# A Nanobody on Interleukin-1, Residue by Residue

The target is interleukin-1 from Perissodactyla, numbered from 1 along the chain shown: MCSLPMARYYIIKDADQKSLYLKAGQLLVGDPDSDNCCAEKICILPNRGLDRTKVPIFLGIQGGSRCLACVETGDGPSLQLEDVNIEDLYKGGEEATRFTFFQRSMGSAFRLEAAAWPGWFLCGPAEPQQPVRLTKESEPSPCTEFYFEQSR

The starting binder is a nanobody, also numbered straight through from 1: QVQLQESGGGLVQAGGSLRLSCAASGHTFSIDVMGWFRQAPGKEREFVGAINVGAGYTSYADSVKDRFTISRDNAKNTVYLEMNNLKPEDTAVYYCAALKDGYIISKDEDDYDYWGQGTQVTVSS

Predicted starting complex, target first:
Amino acid sequence: MCSLPMARYYIIKDADQKSLYLKAGQLLVGDPDSDNCCAEKICILPNRGLDRTKVPIFLGIQGGSRCLACVETGDGPSLQLEDVNIEDLYKGGEEATRFTFFQRSMGSAFRLEAAAWPGWFLCGPAEPQQPVRLTKESEPSPCTEFYFEQSR
Amino acid sequence: QVQLQESGGGLVQAGGSLRLSCAASGHTFSIDVMGWFRQAPGKEREFVGAINVGAGYTSYADSVKDRFTISRDNAKNTVYLEMNNLKPEDTAVYYCAALKDGYIISKDEDDYDYWGQGTQVTVSS
């Protein structure tokens, strides 16, 4: 039986110190305390099936039991939360492209580009308590800049 | 299992330069960050800098920024610390550290999974 890695957990914040958190099945950006919630501990594992120079990662919620996915709609890509165990994605390799983000360094912040949709990035809208979504790179917005604080 | 071996430490005069090496061996395919910490006598071990071994981005402690440079030779699984304009305050045991299954550089020593035994750097005035 192969040994599985221990996933690393992070509190993810935007440039305004708003946090990612779950409420009513949605991943929101804002002040979790205002919604009687806690910041979500985001579970992160590398995608070993892709070029590591692009820093490919999976993002999980609820202990890695659900993962962020980028799926096609008629109007472009949409962010969804799918019931997939992040450790199963880790074992599966490149077939997991819809669950993969490229971690792009921007000074002390990072942007998360959808691997399946080049030029689309994870975005936390400026208005608090709004769902995280995907947005195109061409729009200048700090909503795509995130900070990771390791959580134990 | 991963083993880390530092080399290149020694005695150097203030204003001088020194290059440290850290060779990684074993199951290195899971190592995503390699970095350097240091511990001066009577002080806690502190972060010096680290490199993401895939993308090559680096982060440094403020006290060494612009004087120290970290680089990696992927073919040799080796990380280097080039130390320039050394000061007596840089005197410490320098430790190589490696972080498993995580691309995000951490300044917290408790996040690192593997450690070398250290190499002494002494900067004379």
């Amino acid at each position: 039986m192969c040994s599985l890695p221990m996933a690393r957990y992070y509190i993810i914040k935007d440039a305004d110190q708003k946090s990612l958190y779950l409420k009513a099945g949605q991943l929101l950006v804002g002040d979790p305390d205002s919604d009687n919630c806690c910041a979500e501990k985001i579970c992160i594992l590398p995608n070993r099936g892709l070029d590591r120079t692009k820093v490919p990662i999976f993002l999980g919620i609820q202990g890695g039991s659900r993962c962020l996915a980028c799926v096609e709609t008629g109007d472009g890509p949409s962010l969804q939360l799918e019931d997939v165990n992040i450790e199963d994605l880790y074992k599966g390799g490149e077939e997991a492209t819809r669950f993969t983000f490229f971690q792009r360094s921007m000074g002390s912040a990072f942007r998360l580009e959808a691997a399946a949709w080049p030029g689309w990035f994870l975005c936390g809208p400026a208005e608090p308590q709004q769902p995280v979504r995907l947005t195109k790179e061409s729009e200048p917005s700090p909503c795509t800049e995130f900070y990771f604080e390791q959580s134990r | 299992q991963v083993q880390l071996q530092e080399s290149g430490g020694g005695l150097v005069q203030a204003g001088g330069s020194l290059r440290l090496s850290c060779a990684a061996s074993g199951h290195t395919f899971s190592i995503d960050v390699m970095g350097w910490f240091r511990q001066a006598p009577g002080k806690e071990r502190e972060f010096v800098g680290a490199i993401n071994v895939g993308a090559g981005y680096t982060s440094y402690a403020d006290s060494v920024k612009d004087r120290f440079t970290i680089s990696r030779d992927n073919a040799k699984n080796t990380v280097y610390l080039e130390m320039n304009n050394l000061k007596p305050e840089d005197t410490a045991v320098y430790y190589c550290a490696a972080l498993k299954d995580g691309y995000i550089i951490s300044k917290d020593e408790d996040d690192y999974d593997y450690w070398g035994q250290g190499t002494q750097v002494t900067v004379s005035s």

Everything said here about structure and binding was computed; none of it was measured.

## CDR1 and the edges of CDR3

Is binding to the target worse or better with p.Phe29Ile + p.Tyr57Asn + p.Asp113Gln, set against the starting design as the running best? Worse, by prediction. These edits touch all three binder loops. In CDR1, Phe29 only grazes the target's Arg48 and Arg52, while Ile29 makes a backbone hydrogen bond to Arg48. In CDR2, Tyr57 rests on the target's Ser105, and Asn57 keeps only a slight touch. Late in CDR3, Asp113 forms a salt bridge with the target's Arg8; Gln113 replaces it with a hydrogen bond and leans on Met6. Binder Lys100 also gains a hydrogen bond to the backbone of Leu4. Losing a negative charge beside Arg8 may matter, but three edits moved together and none can be blamed alone.

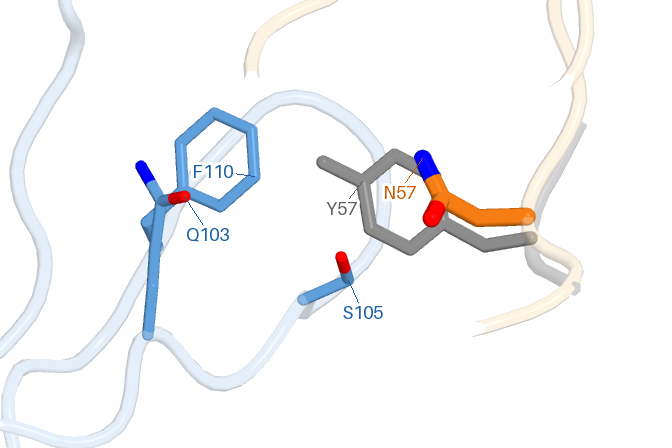
Close-up of p.Tyr57Asn, old side chain gray and new one orange, with the target's Gln103, Ser105 and Phe110 in blue. Dashes in these pictures mark polar contacts in a single prediction; the text follows the consensus of the predictions, so the two can differ.

Would you keep the p.Phe29Val + p.Ile31Thr + p.Asp32Gly variant or drop it? Drop it; predicted binding suffers badly. In the running best, still the starting design, Asp32 forms salt bridges with the target's Arg48 and Arg52, and Ile31 gives a backbone hydrogen bond to Arg52. With all three edits in place, the model no longer settles on a trustworthy arrangement, so there are no new contacts to read. Glycine has no charge to offer two arginines, which is a plausible part of the trouble, though the trio cannot be separated.

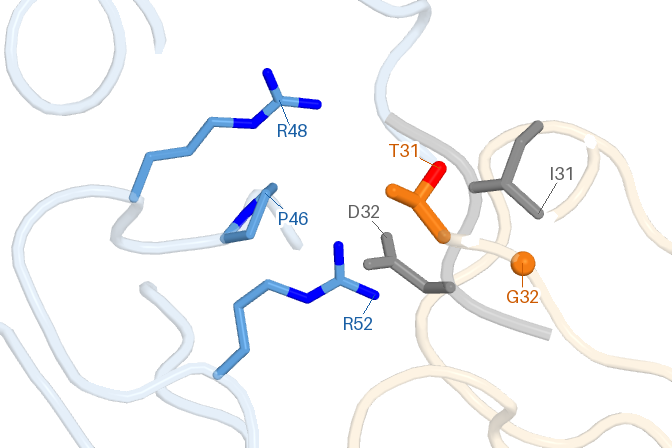
Close-up of p.Ile31Thr and p.Asp32Gly, with the target's Pro46, Arg48 and Arg52.

Relative to the running best, would p.Leu99Ile be expected to raise or lower binding to the target? Lower it, most likely. Leu99 sits early in CDR3 and lies against the target's Arg8. Ile99 does the same, and neighboring Asp101 even picks up contact with Pro46. The two side chains are equal in size and differ in shape, but the contacts do not explain the predicted loss.

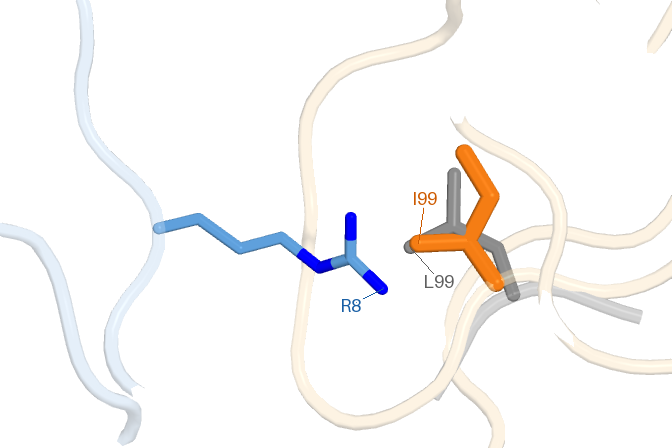
Close-up of p.Leu99Ile beside the target's Arg8.

If it isn't too much trouble, could you let me know whether p.Ile31Val is likely to hurt the interaction with the target? Yes, it likely hurts it. That may surprise you, because the backbone hydrogen bond from residue 31 to the target's Arg52 survives, and binder Tyr103 gains a hydrogen bond to Arg48. Valine is slightly smaller than isoleucine, but nothing in the listed contacts accounts for the result.

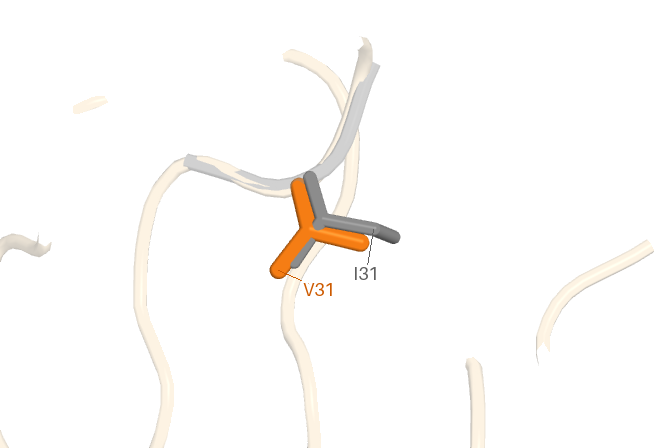
Close-up of p.Ile31Val, where no target residue is close enough to be drawn.

Is binding to the target worse or better with p.Phe29Pro? Worse, the prediction says. Here position 29 changes alone. Phe29 lightly touches the target's Arg48 and Arg52; Pro29 keeps only a light touch on Arg52. Proline is smaller and lacks the aromatic ring, so it probably offers these arginines less surface.

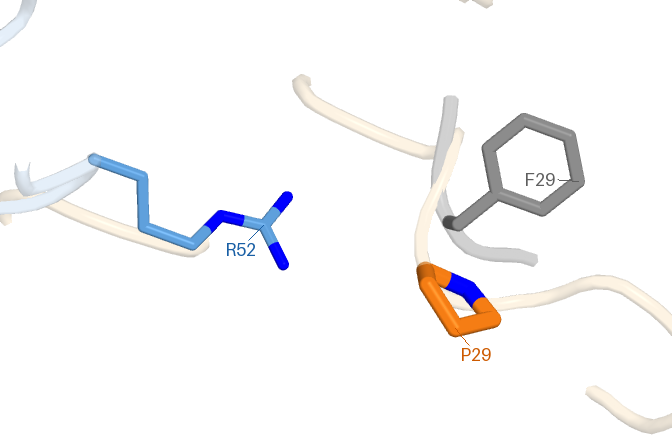
Close-up of p.Phe29Pro with the target's Arg52.

## CDR2 and its neighbors

Would you keep the p.Tyr57Leu variant or drop it? Drop it; binding is predicted to fall sharply. Yet Leu57 touches more of the target than Tyr57 does, lying against both Ser105 and Phe110 where tyrosine met only Ser105. So why the large loss? One inference is that leucine, with no polar group, suits a place beside a serine poorly. The contact list itself would have suggested the opposite outcome.

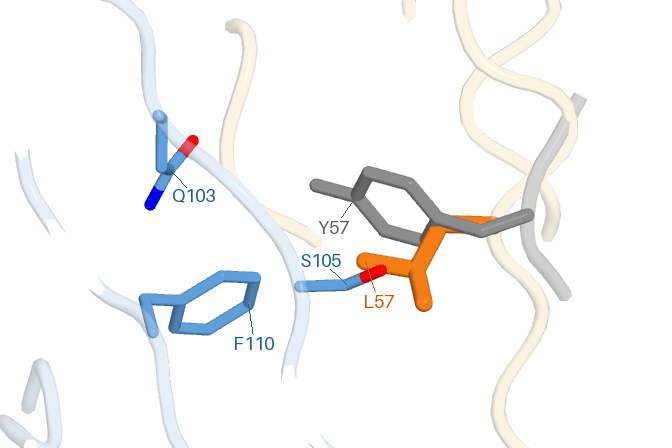
Close-up of p.Tyr57Leu with the target's Gln103, Ser105 and Phe110.

Relative to the running best, would p.Ile104Trp be expected to raise or lower binding to the target? Lower it, most likely, and by a wide margin. Ile104, in the middle of CDR3, nestles against the target's Tyr10, Gln103 and Phe148. Trp104 holds all three and adds Phe110. Tryptophan is much larger than isoleucine, and the likely cost is crowding, though the contacts do not show it directly.

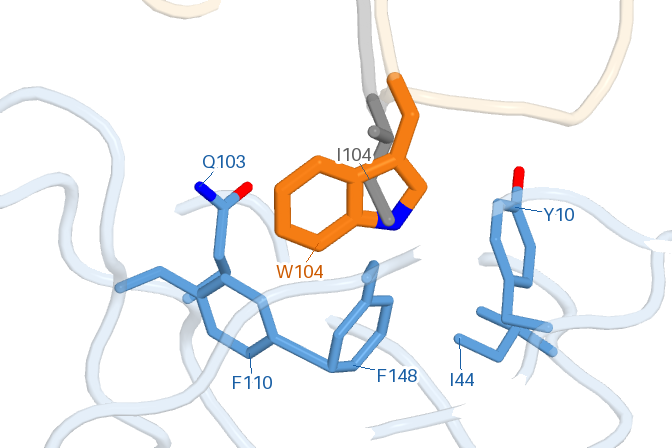
Close-up of p.Ile104Trp with the target's Tyr10, Ile44, Gln103, Phe110 and Phe148.

Could you let me know whether p.Phe29Gln + p.Ser30Tyr + p.Gly54Glu is likely to hurt the interaction with the target? Yes, it probably does. On paper the new contacts look generous. Gln29 makes a backbone hydrogen bond to the target's Arg52. Tyr30 keeps the backbone hydrogen bond that Ser30 made to Arg48 and also leans on Met1. Glu54, replacing a glycine that merely brushed Arg52 and Thr53, rests on both and forms a salt bridge with Arg52. Asp101 gains contact with Pro46 as well. These gains do not explain the predicted loss, and the three edits cannot be told apart.

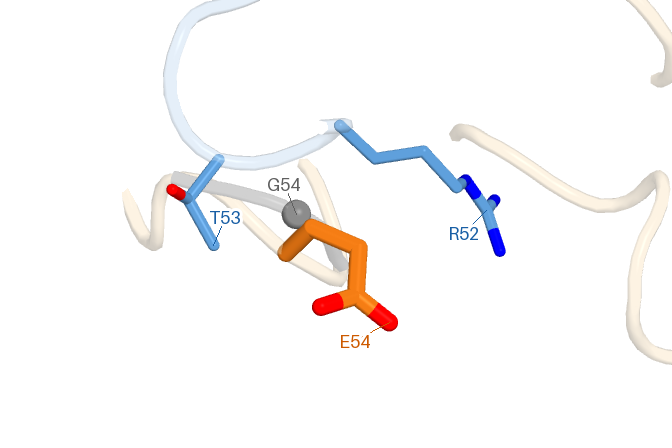
Close-up of p.Gly54Glu with the target's Arg52 and Thr53.

Is binding to the target worse or better with p.Ser30Asp + p.Asn52Ile + p.Tyr57Thr? Better, as predicted. Asp30 keeps serine's backbone hydrogen bond to the target's Arg48 and adds a salt bridge to it. In CDR2, residue 52 trades a faint touch on Val55 for one on Gln103, and Thr57 only brushes Ser105, where Tyr57 had rested. Binder Tyr103 gains a backbone hydrogen bond to Gln103. A new negative charge facing an arginine is the most natural reason, but no single edit has earned the credit. All three are carried forward, so the running best now has Asp30, Ile52 and Thr57.

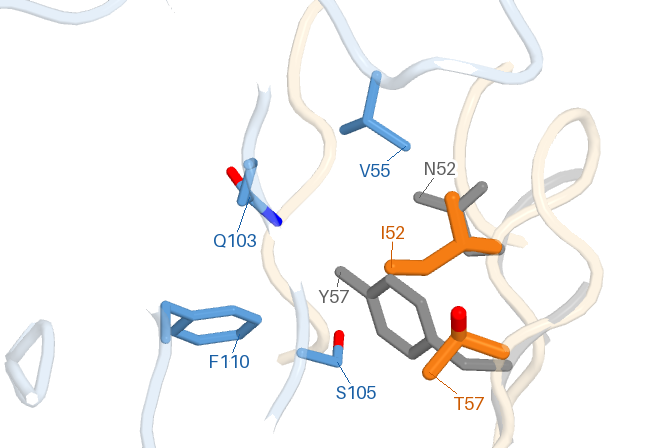
Close-up of p.Asn52Ile and p.Tyr57Thr with the target's Val55, Gln103, Ser105 and Phe110.

## CDR3 beside Arg8 and Arg152

Would you keep the p.Asp111Asn variant or drop it? Either way; predicted binding barely shifts. Asp111 lies late in CDR3, giving a backbone hydrogen bond to the target's Arg8, resting on Gln150 and forming a salt bridge with Arg152. Asn111 is neutral, so it loses the salt bridge, but it keeps the other two contacts. That suggests the charge pair with Arg152 contributes little here. The running best stays as it was, with Asp111.

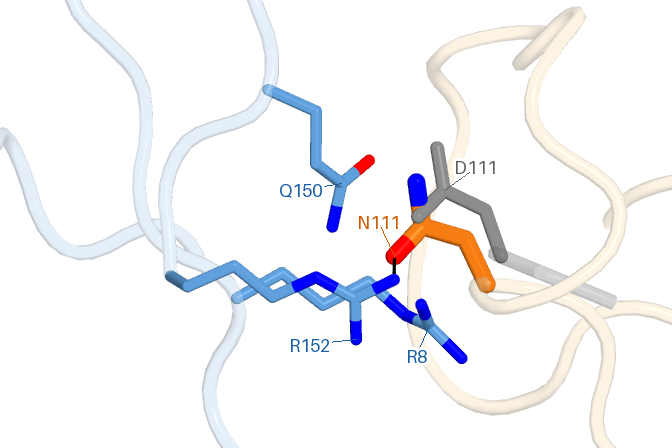
Close-up of p.Asp111Asn with the target's Arg8, Gln150 and Arg152.

Relative to the running best, would p.Thr57Leu + p.Lys100Asp + p.Gly102Trp be expected to raise or lower binding to the target? Lower it, most likely, and severely. Before the edits, Thr57 brushes the target's Ser105, Lys100 gives a backbone hydrogen bond to Arg8, and Gly102 just meets Arg8 and Pro46. Afterwards the model finds no arrangement it trusts. Swapping glycine for the largest side chain could plausibly disturb a close-fitting loop, but this trial does not isolate it.

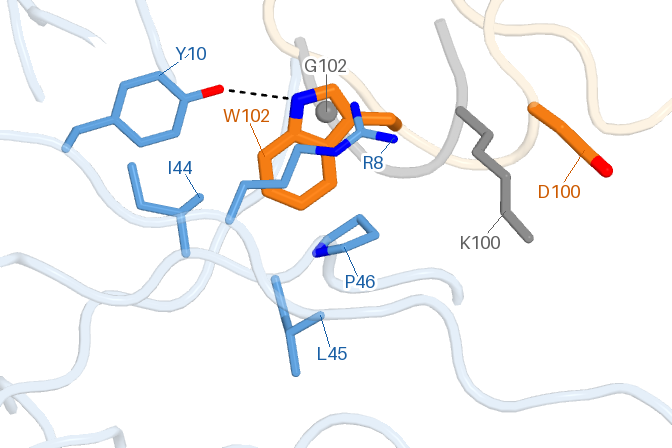
Close-up of p.Lys100Asp and p.Gly102Trp with the target's Arg8, Tyr10, Ile44, Leu45 and Pro46.

Is p.Asp30Glu + p.Asp32Tyr + p.Asp111Ile likely to hurt the interaction with the target? Yes, very likely, and by a large amount. In the running best, Asp30 pairs with the target's Arg48, Asp32 with Arg48 and Arg52, and Asp111 with Arg152. Glutamate keeps its negative charge; tyrosine and isoleucine do not. The model again loses confidence in how the pieces sit. The missing charge at 32, facing two arginines, is a reasonable suspect, but only a suspect, since the edits came together.

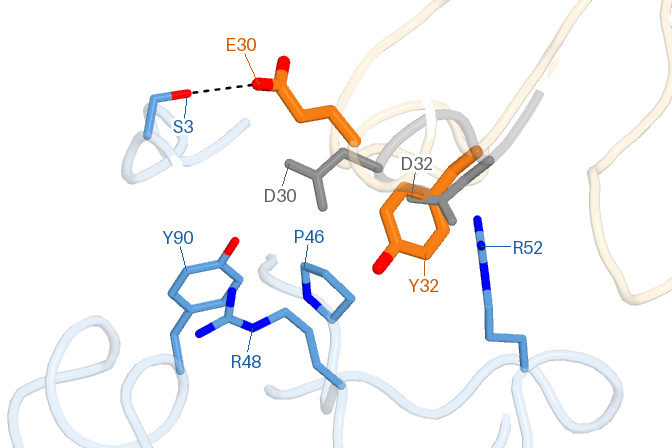
Close-up of p.Asp30Glu and p.Asp32Tyr with the target's Ser3, Pro46, Arg48, Arg52 and Tyr90.

Is binding to the target worse or better with p.Gly102Phe? Far worse, according to the prediction. This edit stands alone. Gly102 hardly reaches the target's Arg8 and Pro46, while Phe102 spreads over Arg8, Tyr10 and Ile44. Tyr103 gains a hydrogen bond to Arg48, but Leu99 loses its place against Arg8. The displaced leucine hints that so large a ring crowds its surroundings.

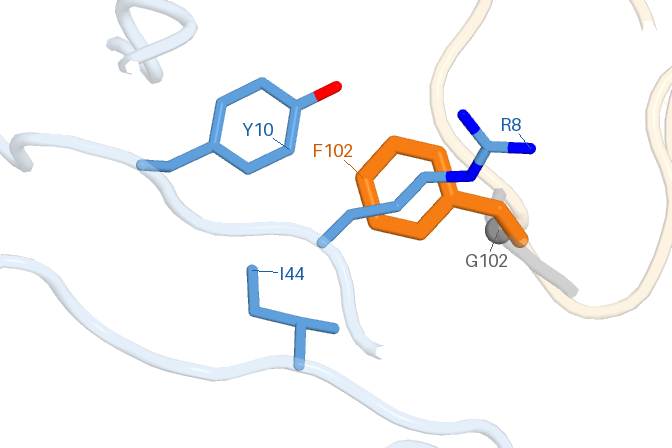
Close-up of p.Gly102Phe with the target's Arg8, Tyr10 and Ile44.

## From residue 54 to the CDR3 tip

Would you keep the p.Gly54Ala variant or drop it? Keep it; predicted binding improves. Gly54, in CDR2, only skims the target's Arg52 and Thr53. Ala54 settles against Arg52, although Ile31 gives up its backbone hydrogen bond to that same arginine. The small added side chain probably supplies useful contact without demanding much room. Because the edit is alone, the predicted gain belongs to it, and Ala54 joins the running best.

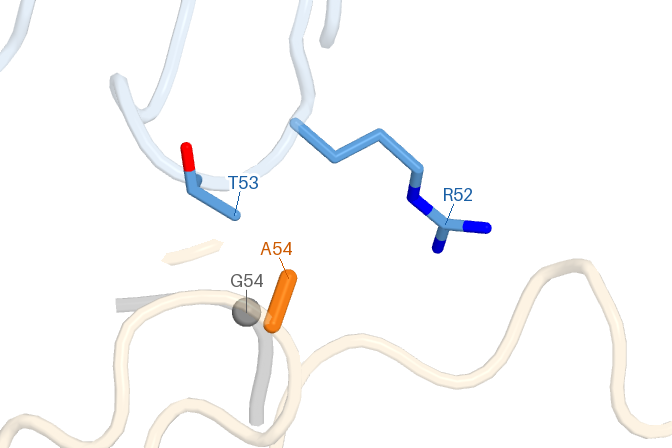
Close-up of p.Gly54Ala with the target's Arg52 and Thr53.

Relative to the running best, would p.Phe29His + p.Thr57Asn + p.Tyr103Glu be expected to raise or lower binding to the target? Lower it, most likely, and by a lot. His29 keeps the backbone hydrogen bond that Phe29 now makes to the target's Arg52, Asn57 gains a hydrogen bond to Ser105, and Ile31 recovers its backbone hydrogen bond to Arg52. The losses fall at 103, in CDR3. There Tyr103 covers Pro46, Val55, Pro56 and Ile57 and hydrogen-bonds to Arg48; Glu103 reaches only Val55 and Ile57, keeping the backbone hydrogen bond to Gln103. A charged side chain is a poor match for that mostly nonpolar patch, which makes it the likeliest culprit, though not a proven one.

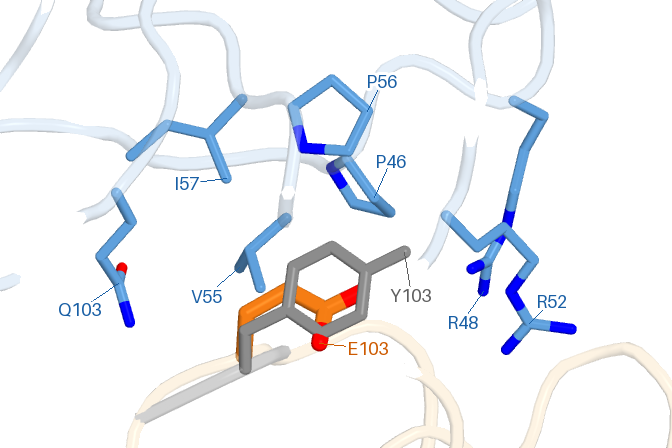
Close-up of p.Tyr103Glu with the target's Pro46, Arg48, Arg52, Val55, Pro56, Ile57 and Gln103.

Could you let me know whether p.Gly102Ser is likely to hurt the interaction with the target? No, it should actually help. Where Gly102 lightly touches the target's Arg8, Ser102 lies against it and hydrogen-bonds to Tyr10. Asp101 also gains contact with Tyr90, while Leu99 loses its contact with Arg8. A small polar side chain seems to suit this spot, and since nothing else changed, the predicted gain is its own. Ser102 is carried forward.

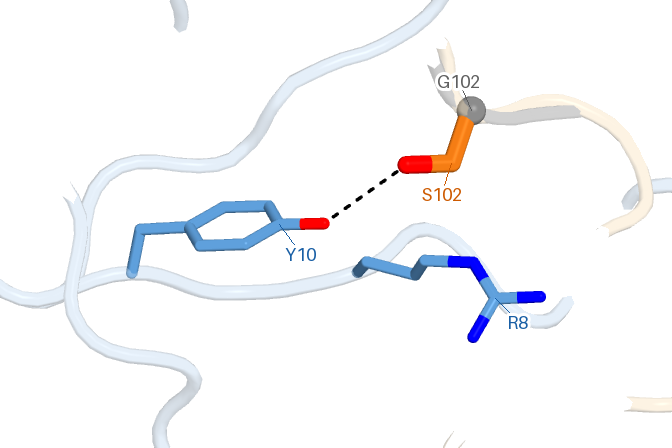
Close-up of p.Gly102Ser with the target's Arg8 and Tyr10.

The overall best is this last design, which combines p.Ser30Asp + p.Asn52Ile + p.Gly54Ala + p.Tyr57Thr + p.Gly102Ser and is predicted to bind far better than the start: QVQLQESGGGLVQAGGSLRLSCAASGHTFDIDVMGWFRQAPGKEREFVGAIIVAAGTTSYADSVKDRFTISRDNAKNTVYLEMNNLKPEDTAVYYCAALKDSYIISKDEDDYDYWGQGTQVTVSS

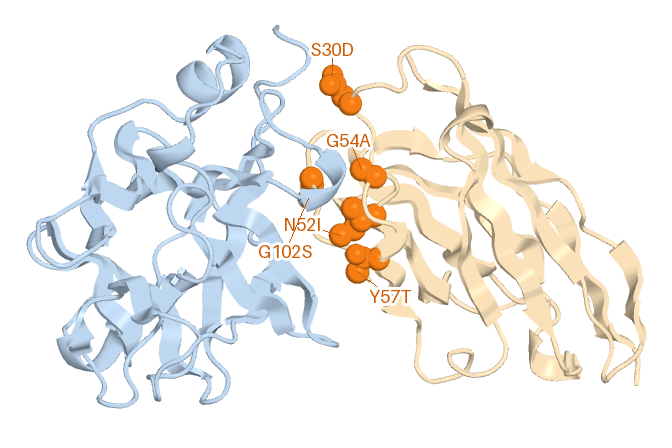
The whole final complex, target pale blue and binder pale orange, with the side chains that differ from the start as orange spheres.

## What this target wants from a binder

What do the predictions favor? First, negative charge facing the target's arginines. Asp30 pairs with Arg48, Asp32 with Arg48 and Arg52, Asp101 with Arg48, and Asp113 with Arg8. Both trials that removed Asp32 did very badly, though always alongside other edits. Not every charge counts equally: at 111, asparagine serves about as well as aspartate.

Second, a fitted nonpolar center. Tyr103 covers Pro46, Val55, Pro56 and Ile57, and an aromatic side chain looks well suited there; glutamate appeared only in a poor trio. Ile104 fills its place among Tyr10, Ile44 and Phe148, and tryptophan is predicted to be far too much.

Third, small side chains at the close points. Position 102 favors serine over glycine and rejects phenylalanine. Position 54 favors alanine over glycine; glutamate there was tried only in a losing trio. At 57, avoid leucine; threonine is acceptable within a winning trio, as is Ile52, but neither has been tested alone.

Finally, leave Phe29, Ile31 and Leu99 in place. No replacement tried there is predicted to help, even the mild ones, and the contacts do not fully say why. Be wary, too, of counting contacts: Leu57, Trp104 and Phe102 all touch more of the target, and all are predicted to bind far worse.